Redesigning a minibinder against ribosome-binding factor A

A phenylalanine on a β-strand of bacterial ribosome-binding factor A offered a broad, nonpolar face to a 94-residue helical minibinder. Nothing was measured at the bench; the structures and outcomes described here were all computed.

Target sequence: MKHPKTKRARRVGVEIQKILADRIRELIRAKFSDVIVSVPEVRLSDDLGTAEIYVSVFGIDDPKPVHLEIKRNIKQMRSEVAAALRIRKLPEFRFVWDDTMERADRIEKLLIQLNDPPPPHTEDPSDPA

Starting binder: GPPPLTEEERAENRRAFSAAVDRVAEQATPKERAILEALRELVLEKMGEPSPDPRSPEYFWQLFKDIFLEILRRQGYPEEEVERHREIFEEARQ

Co-folded model of the target and the binder:
Amino acid sequence: MKHPKTKRARRVGVEIQKILADRIRELIRAKFSDVIVSVPEVRLSDDLGTAEIYVSVFGIDDPKPVHLEIKRNIKQMRSEVAAALRIRKLPEFRFVWDDTMERADRIEKLLIQLNDPPPPHTEDPSDPA
Amino acid sequence: GPPPLTEEERAENRRAFSAAVDRVAEQATPKERAILEALRELVLEKMGEPSPDPRSPEYFWQLFKDIFLEILRRQGYPEEEVERHREIFEEARQ
């Protein structure tokens, strides 16, 4: 879905992003240890019919359980957004599991360096620095 | 979809991002600054890549913030201190 062209669609998308970012973070923190979840962007179609919700997950080898937990709560999240925005026609939510920054190796190395200089983790040392 | 960003537009976005990171760093400890600098490099690399579907500057800022705050949690920061840093990010945002 392309970037929204109207000012209204951009503003509503930003408002949805703020609500969902907080709710998804709270949801995932309650259920998963050491998982980073971010909702960096919501793209709302110009007719306000569809919201693509970009979600990035780090800190877990298989993110599918996190994706499923988010999906399980979609009805409650839609209700919260509808109440906060006071709109009659709530857009259809479509989650996009975004991997734009998915270089787990580089982010994982950063986390290991901050905790313990000799990293025991990776089997394949593609970047020994 | 929207047209791809020009090289000049990408450079402007990277400068604005770096300026906001500098504002966060003004209130950071030396250890926190080291983390911010390492993350800055990773995000700037991604922001500099041409894309037919570019992410917004707000996308990169939110992602940078969320990763940094989680790194602080892993370093043992209590949630009160993590929240204080979140507020600093919000104040630094442009």
């Amino acid at each position: 879905m392309k970037h929204p062209k109207t000012k209204r669609a951009r503003r509503v998308g930003v408002e949805i992003q703020k609500i969902l970012a907080d709710r998804i973070r709270e949801l995932i923190r309650a259920k998963f240890s050491d998982v980073i979840v971010s909702v960096p962007e919501v793209r709302l179609s110009d007719d306000l019919g569809t919201a693509e919700i970009y979600v990035s997950v780090f800190g877990i080898d298989d993110p599918k359980p996190v994706h499923l937990e988010i999906k399980r709560n979609i009805k409650q999240m839609r209700s919260e957004v509808a109440a906060a925005l006071r709109i009659r026609k709530l857009p259809e939510f479509r989650f996009v599991w975004d991997d734009t920054m998915e270089r787990a190796d580089r982010i994982e190395k950063l986390l290991i360096q901050l905790n313990d200089p000799p990293p025991p983790h990776t089997e394949d040392p593609s970047d020994p620095a | 979809g929207p047209p791809p960003l020009t090289e000049e537009e990408r450079a402007e976005n990277r400068r604005a991002f770096s300026a906001a990171v500098d504002r966060v760093a003004e209130q950071a400890t030396p250890k926190e600054r080291a983390i911010l600098e390492a993350l800055r490099e990773l995000v700037l690399e991604k922001m500099g890549e041409p894309s037919p579907d570019p992410r917004s500057p707000e996308y990169f800022w939110q992602l940078f913030k969320d990763i940094f705050l989680e790194i602080l949690r892993r370093q043992g920061y209590p949630e009160e201190e993590v929240e204080r840093h979140r507020e600093i990010f919000e104040e630094a945002r442009q």

That residue, target Phe58, lay against the binder's third helix, while the second helix met the target helix bearing Arg106 and Leu110. Each trial made replacements in the baseline, the best binder up to that point.

Trial 1 made Arg55→Gly/Gln75→Arg. Arg55, in a binder loop, had paired with target Asp98 and rested against Tyr54, while Gln75 grazed target Asn115. The predicted effect on binding was unfavorable. Arg75 found target Glu108, but glycine gave up the loop's salt bridge, and the binder shifted, losing contacts with target Arg106, Leu110 and Leu114. Those losses probably outweighed the new pairing.

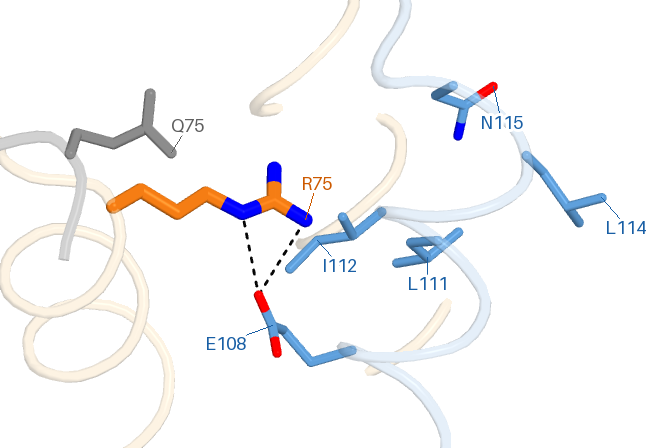
Gln75→Arg near target Glu108 and Asn115, with the old side chain gray, the new one orange and target residues blue. These views use one predicted model apiece and draw its polar contacts as dashes; a bond that most other predictions lack is treated as absent in the text.

Trial 2 made Pro2→Glu/Lys46→Val. Pro2 had no steady partner, and Lys46, in the second helix, lay against target Thr100 and Met101. This binder was predicted to outbind the baseline, and replaced it. Glu2 reached target His3, and Val46 kept the Met101 contact. A compact nonpolar group may have suited the methionine better than a charged one.

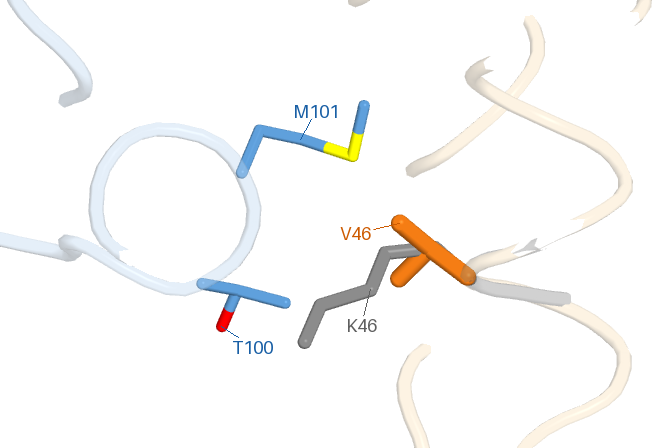
Lys46→Val beside target Thr100 and Met101.

Trial 3 made Arg55→Asp/Tyr59→Arg/Gln75→Ile. Arg55 and Tyr59 both engaged target Asp98, with the third-helix tyrosine also covering Pro40 and Glu41; Gln75 skimmed target Leu114. The variant bound much worse in the model. Asp55 had no steady partner, and Ile75 added little. Arg59 paired with target Glu41 and Asp98 but approached Arg43, so repulsion and the lost ring may have offset its salt bridges.

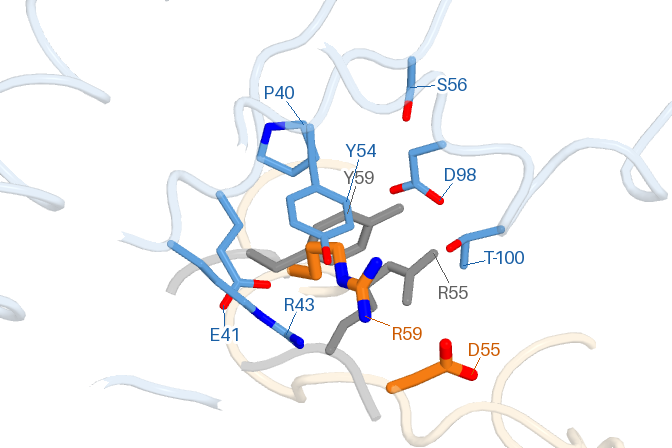
Tyr59→Arg and Arg55→Asp near target Glu41, Arg43 and Asp98.

Trial 4 made Glu45→Leu/Glu70→Asp/Ile71→Phe. Glu45 had paired with target Arg106, Glu70 touched target Ile36, and Ile71 met target Leu111 and Leu114. The result was predicted to be on par with the baseline, which stayed. Leu45 leaned on Arg106, Asp70 kept Ile36 and Phe71 kept Leu114, suggesting some latitude at these sites.

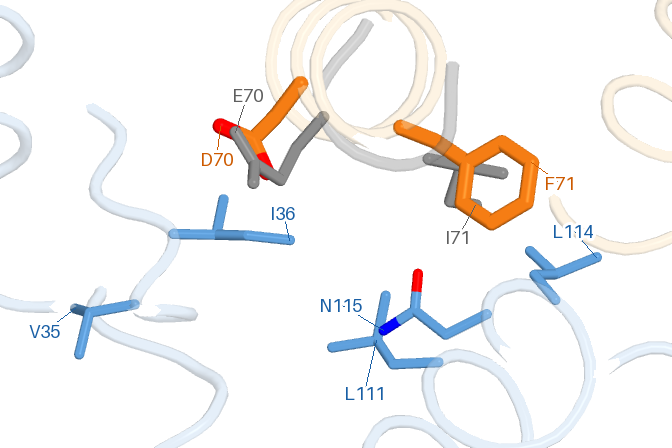
Ile71→Phe and Glu70→Asp near target Ile36, Leu111 and Leu114.

Trial 5 made Asp66→Tyr/Arg73→Met in the third helix. Asp66 had hydrogen-bonded to target Ser38, and Arg73 sat near the like charges of target Arg25 and Arg29. Computed affinity fell sharply. Tyr66 touched target Ala21 and Ser38 without the hydrogen bond, and Met73 made only glancing contact. Relieving the repulsion apparently could not make up for losing the aspartate.

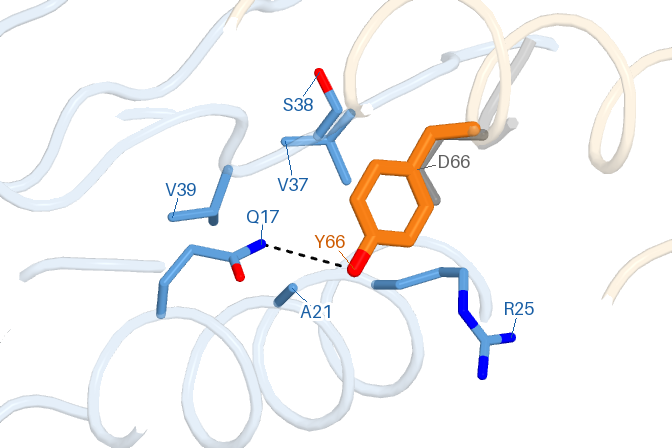
Asp66→Tyr near target Ala21, Arg25 and Ser38.

Trial 6 made Asp66→Ser/Glu70→Met, changing the acids facing target Ser38 and Ile36, respectively. The modelled effect was strongly unfavorable. Yet Ser66 still hydrogen-bonded to Ser38, and Met70 reached both Ile36 and target Phe58. The loss of negative charge near the target's arginines may have mattered more than these contacts.

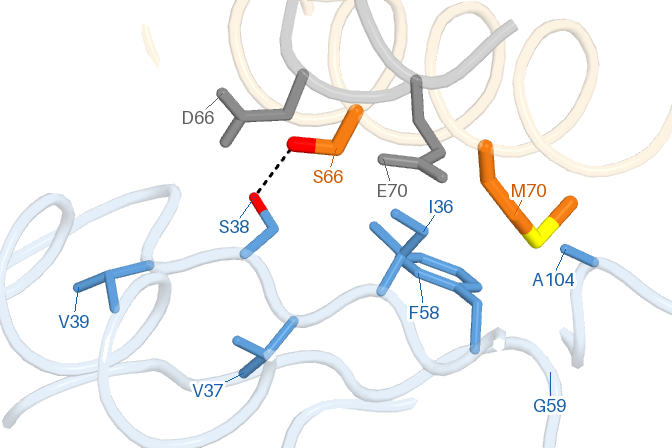
Asp66→Ser and Glu70→Met beside target Ile36, Ser38 and Phe58.

Trial 7 made Glu2→Pro/Ala16→Gln. Glu2 had touched target His3, while Ala16, in the first helix, had no steady partner. This binder was expected to match the baseline and was not kept. Pro2 met target Lys2, and Gln16 stayed unengaged. Since restoring proline cost nothing evident, Val46 was the likelier source of the gain in trial 2.

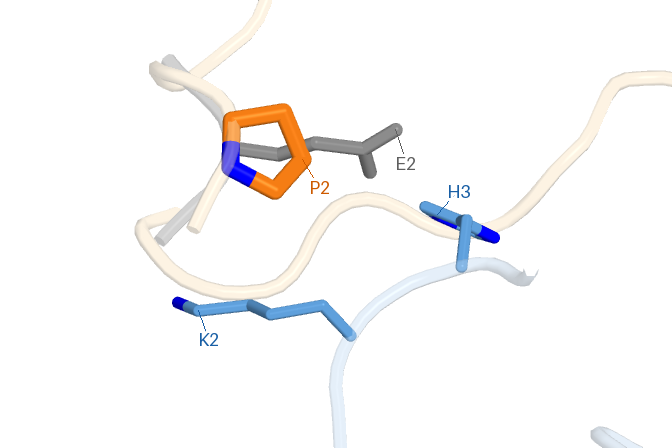
Glu2→Pro near target Lys2 and His3.

Trial 8 made Glu2→Ile/Pro54→Tyr/Gln75→Lys. Glu2 had met target His3, the Pro54 backbone hydrogen-bonded to target His3 and Arg43, and Gln75 brushed target Leu114. The variant was predicted to bind less well. Ile2 and Lys75 had no steady partners, the new tyrosine only skimmed the target, and binder Arg55 left target Tyr54. Proline may have held the loop in a useful shape.

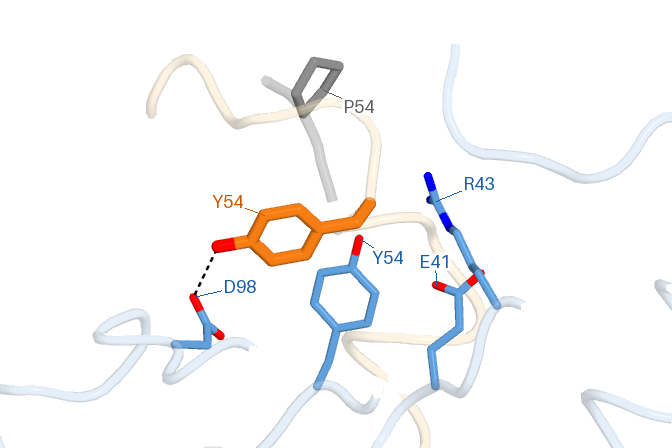
Pro54→Tyr near target Glu41, Arg43 and Tyr54, with the old binder superimposed on the new pose.

Trial 9 made Leu42→Ala/Glu70→Val. Leu42, in the second helix, had spanned target Arg106, Ile107 and Leu110, and Glu70 touched target Ile36. The prediction rated the variant about equal to the baseline, which stood. Ala42 retained only Ile107, and Val70 kept Ile36. Neither the leucine's bulk nor this acid seemed essential.

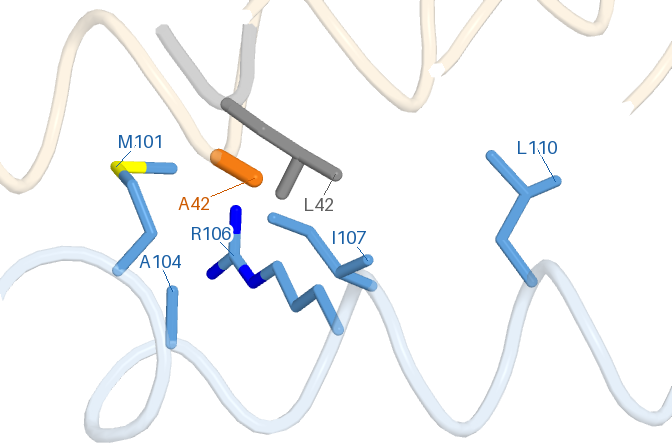
Leu42→Ala facing target Arg106, Ile107 and Leu110.

Trial 10 made Ser51→Gln/Lys65→Met, in the loop and third helix, where neither residue had a steady target contact. Predicted affinity rose, and the variant became the baseline. Gln51 merely grazed target Thr100 and Met65 found no partner, so the contacts did not explain the gain.

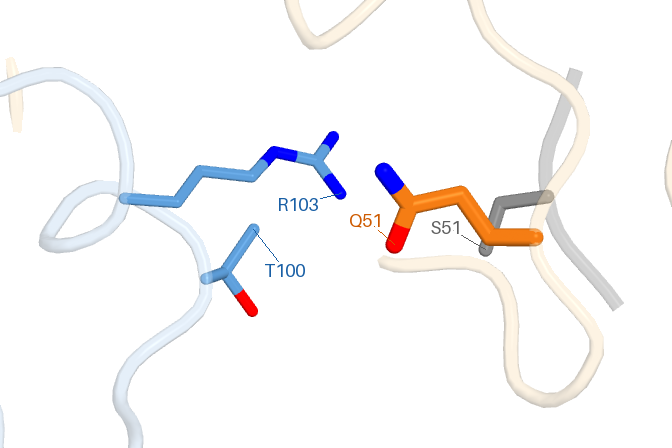
Ser51→Gln near target Thr100 and Arg103.

Trial 11 made Asp53→Glu/Tyr59→Phe/Glu70→Leu. Asp53 had paired with target Arg43, Tyr59 hydrogen-bonded to target Asp98, and Glu70 in this baseline paired with target Arg29. The computed effect was unfavorable. All these polar links vanished, although Phe59 still covered target Pro40 and Leu70 touched Ile36. Even conservative changes can matter: glutamate is longer than aspartate, and phenylalanine lacks the hydroxyl.

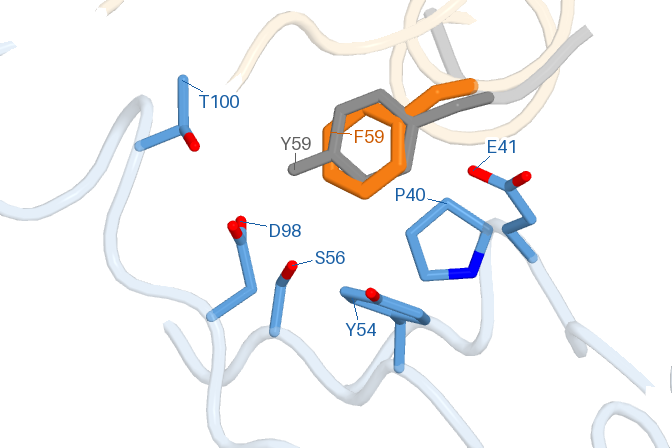
Tyr59→Phe beside target Pro40, Glu41 and Asp98.

Trial 12 made Glu41→Pro/Leu63→Tyr/Ile71→Glu. Binder Glu41 had no steady partner, Leu63 met target Phe58 and Met101, and Ile71 met target Leu111 and Leu114. This binder underperformed the baseline in the model. Tyr63 kept its partners, but Glu71 largely withdrew from the leucines, and Pro41 remained unengaged. A charge facing nonpolar surface and a proline in the second helix were both plausible liabilities.

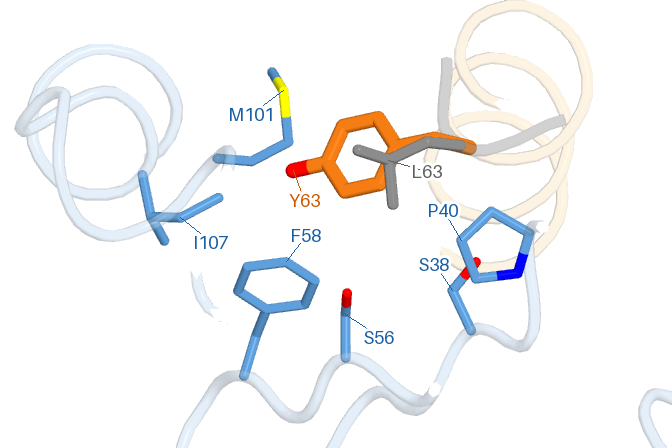
Leu63→Tyr against target Phe58 and Met101.

Trial 13 made Val43→Phe/Arg55→Lys/Leu63→Ile. Val43, in the second helix, had just reached target Met101; Arg55 engaged target Tyr54, Asp98 and Thr100; and Leu63 met target Phe58 and Met101. The variant was predicted to bind better and was carried forward. Phe43 and the unchanged binder Phe60 settled against Met101, and Ile63 added target Pro40, while Lys55 lost the arginine's favorable contacts. Fuller nonpolar packing probably outweighed that loss, though no replacement was tested alone.

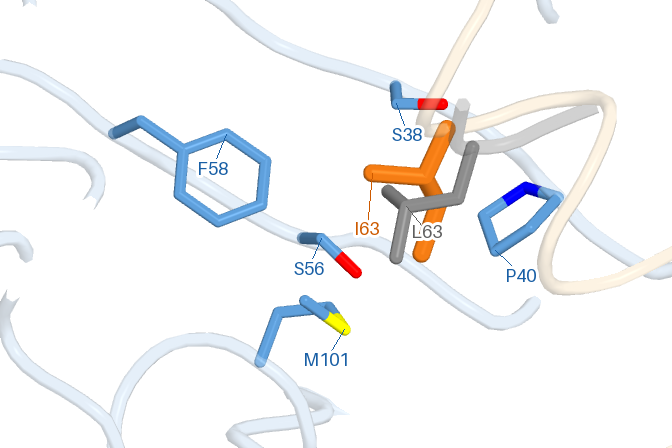
Leu63→Ile near target Pro40, Phe58 and Met101.

Trial 14 made Phe43→Met/Glu70→Trp/Ile71→Leu, at residues touching target Met101, Ile36 and Leu114, respectively. The variant was modelled as comparable to the baseline and was not adopted. Met43 kept Met101, Trp70 spread across target Asp34, Ile36 and Leu111, and Leu71 met both target leucines. Gains there may have balanced losses elsewhere, including binder Phe60's contact with Met101.

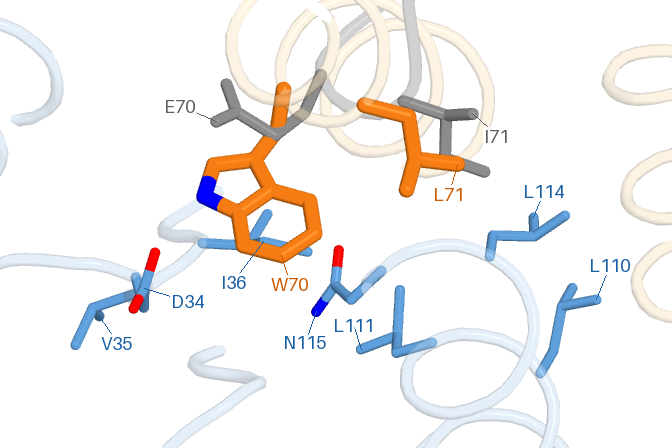
Glu70→Trp and Ile71→Leu near target Asp34, Ile36, Leu111 and Leu114.

Trial 15 made Phe60→Leu/Asp66→Asn/Arg73→Ala. Phe60 had covered target Thr100 and Met101, Asp66 hydrogen-bonded to target Ser38, and Arg73 lay near target Arg29. Predicted affinity dropped steeply. Leu60 lost its partners and Ala73 scarcely reached Arg29, while Asn66 kept the hydrogen bond. As with serine, that bond alone seemed insufficient, although the missing ring could also have contributed.

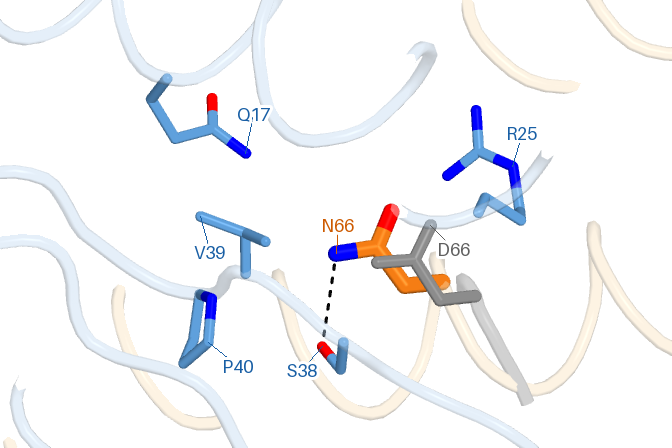
Asp66→Asn near target Arg25 and Ser38.

Trial 16 made Leu42→Ala/Glu70→Asp/Arg74→Met. Leu42 had touched target Met101, Arg106 and Ile107, Glu70 met target Ile36, and Arg74 hydrogen-bonded to target Asn115 and the Asp34 backbone. The predicted effect was favorable, giving a new baseline. Ala42 kept Arg106 and Ile107, and binder Phe43 also reached Ile107. Asp70 paired with target Arg29, and Met74 lay against Asp34 and Ile36. Ala42 and Asp70 had each appeared in neutral trials, so the gain may have come from Met74, which removed a positive charge near a basic patch, or from the combination.

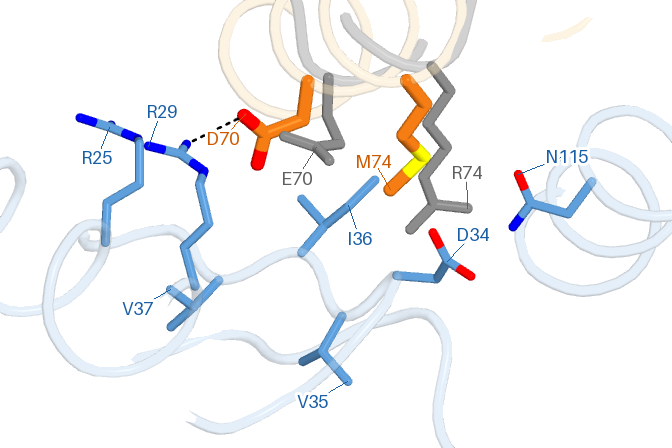
Arg74→Met and Glu70→Asp near target Arg29, Asp34 and Ile36.

Trial 17 made Glu2→Pro/Asp53→Pro/Asp70→Asn. Glu2 had touched target His3, while Asp53 and Asp70 paired with target Arg43 and Arg29. This binder was predicted to fall far short of the baseline. Pro2 had no steady partner, and both salt bridges disappeared, though Asn70 kept target Ile36. Because Pro2 and uncharged residues at position 70 had been tolerated before, losing Asp53 was the leading suspect.

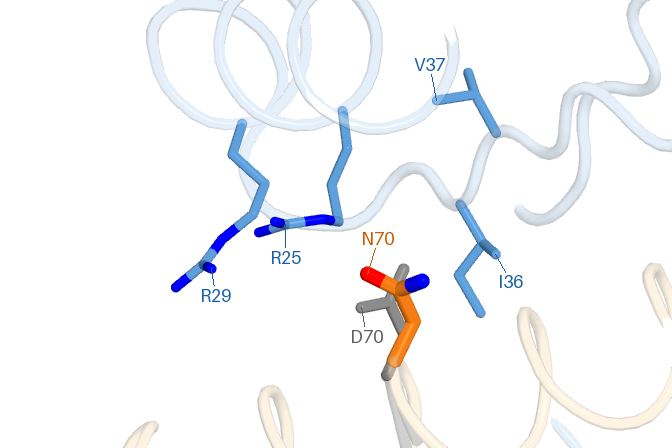
Asp70→Asn near target Arg25, Arg29 and Ile36.

The best design was therefore that of trial 16, which accumulated the replacements of trials 2, 10, 13 and 16. It was predicted to bind far better than the starting binder, with a confidently modelled interface.

Final binder: GEPPLTEEERAENRRAFSAAVDRVAEQATPKERAILEALREAFLEVMGEPQPDPKSPEYFWQIFMDIFLDILRMQGYPEEEVERHREIFEEARQ

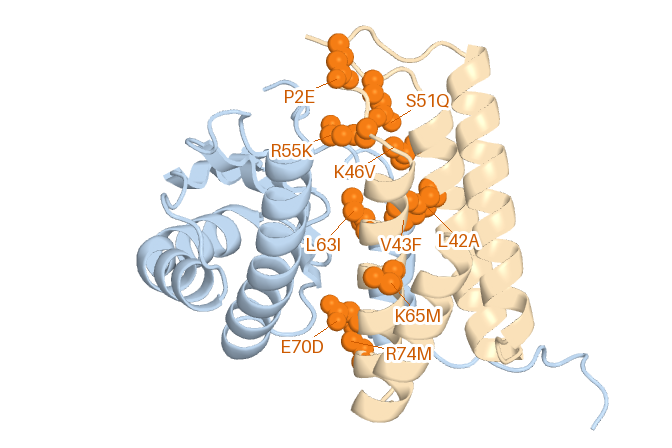
The final complex, with the target pale blue, the binder pale orange and side chains that differ from the start as orange spheres.

The predictions favored a nonpolar center: binder Ile63 and Ile67 on target Phe58, and binder Phe43, Val46 and Phe60 around target Met101. Binder position 71 suited a hydrophobic residue facing target Leu111 and Leu114, position 74 accepted methionine beside target Ile36, and alanine sufficed at position 42.

Around that center, the predictions favored binder Asp53 opposite target Arg43, Tyr59 hydrogen-bonded to target Asp98, and Asp66, which in the final model joined target Ser38 and Arg25. Binder position 70 was more permissive, though its aspartate gained a salt bridge to target Arg29. Since replacements were always combined, these assignments remained inferences. The changes to avoid, on these predictions, were replacing Asp53, Pro54 or Tyr59, removing the positive charge at position 55, placing a charge at position 71 and, most consistently, giving up Asp66, whose every replacement accompanied a large predicted loss.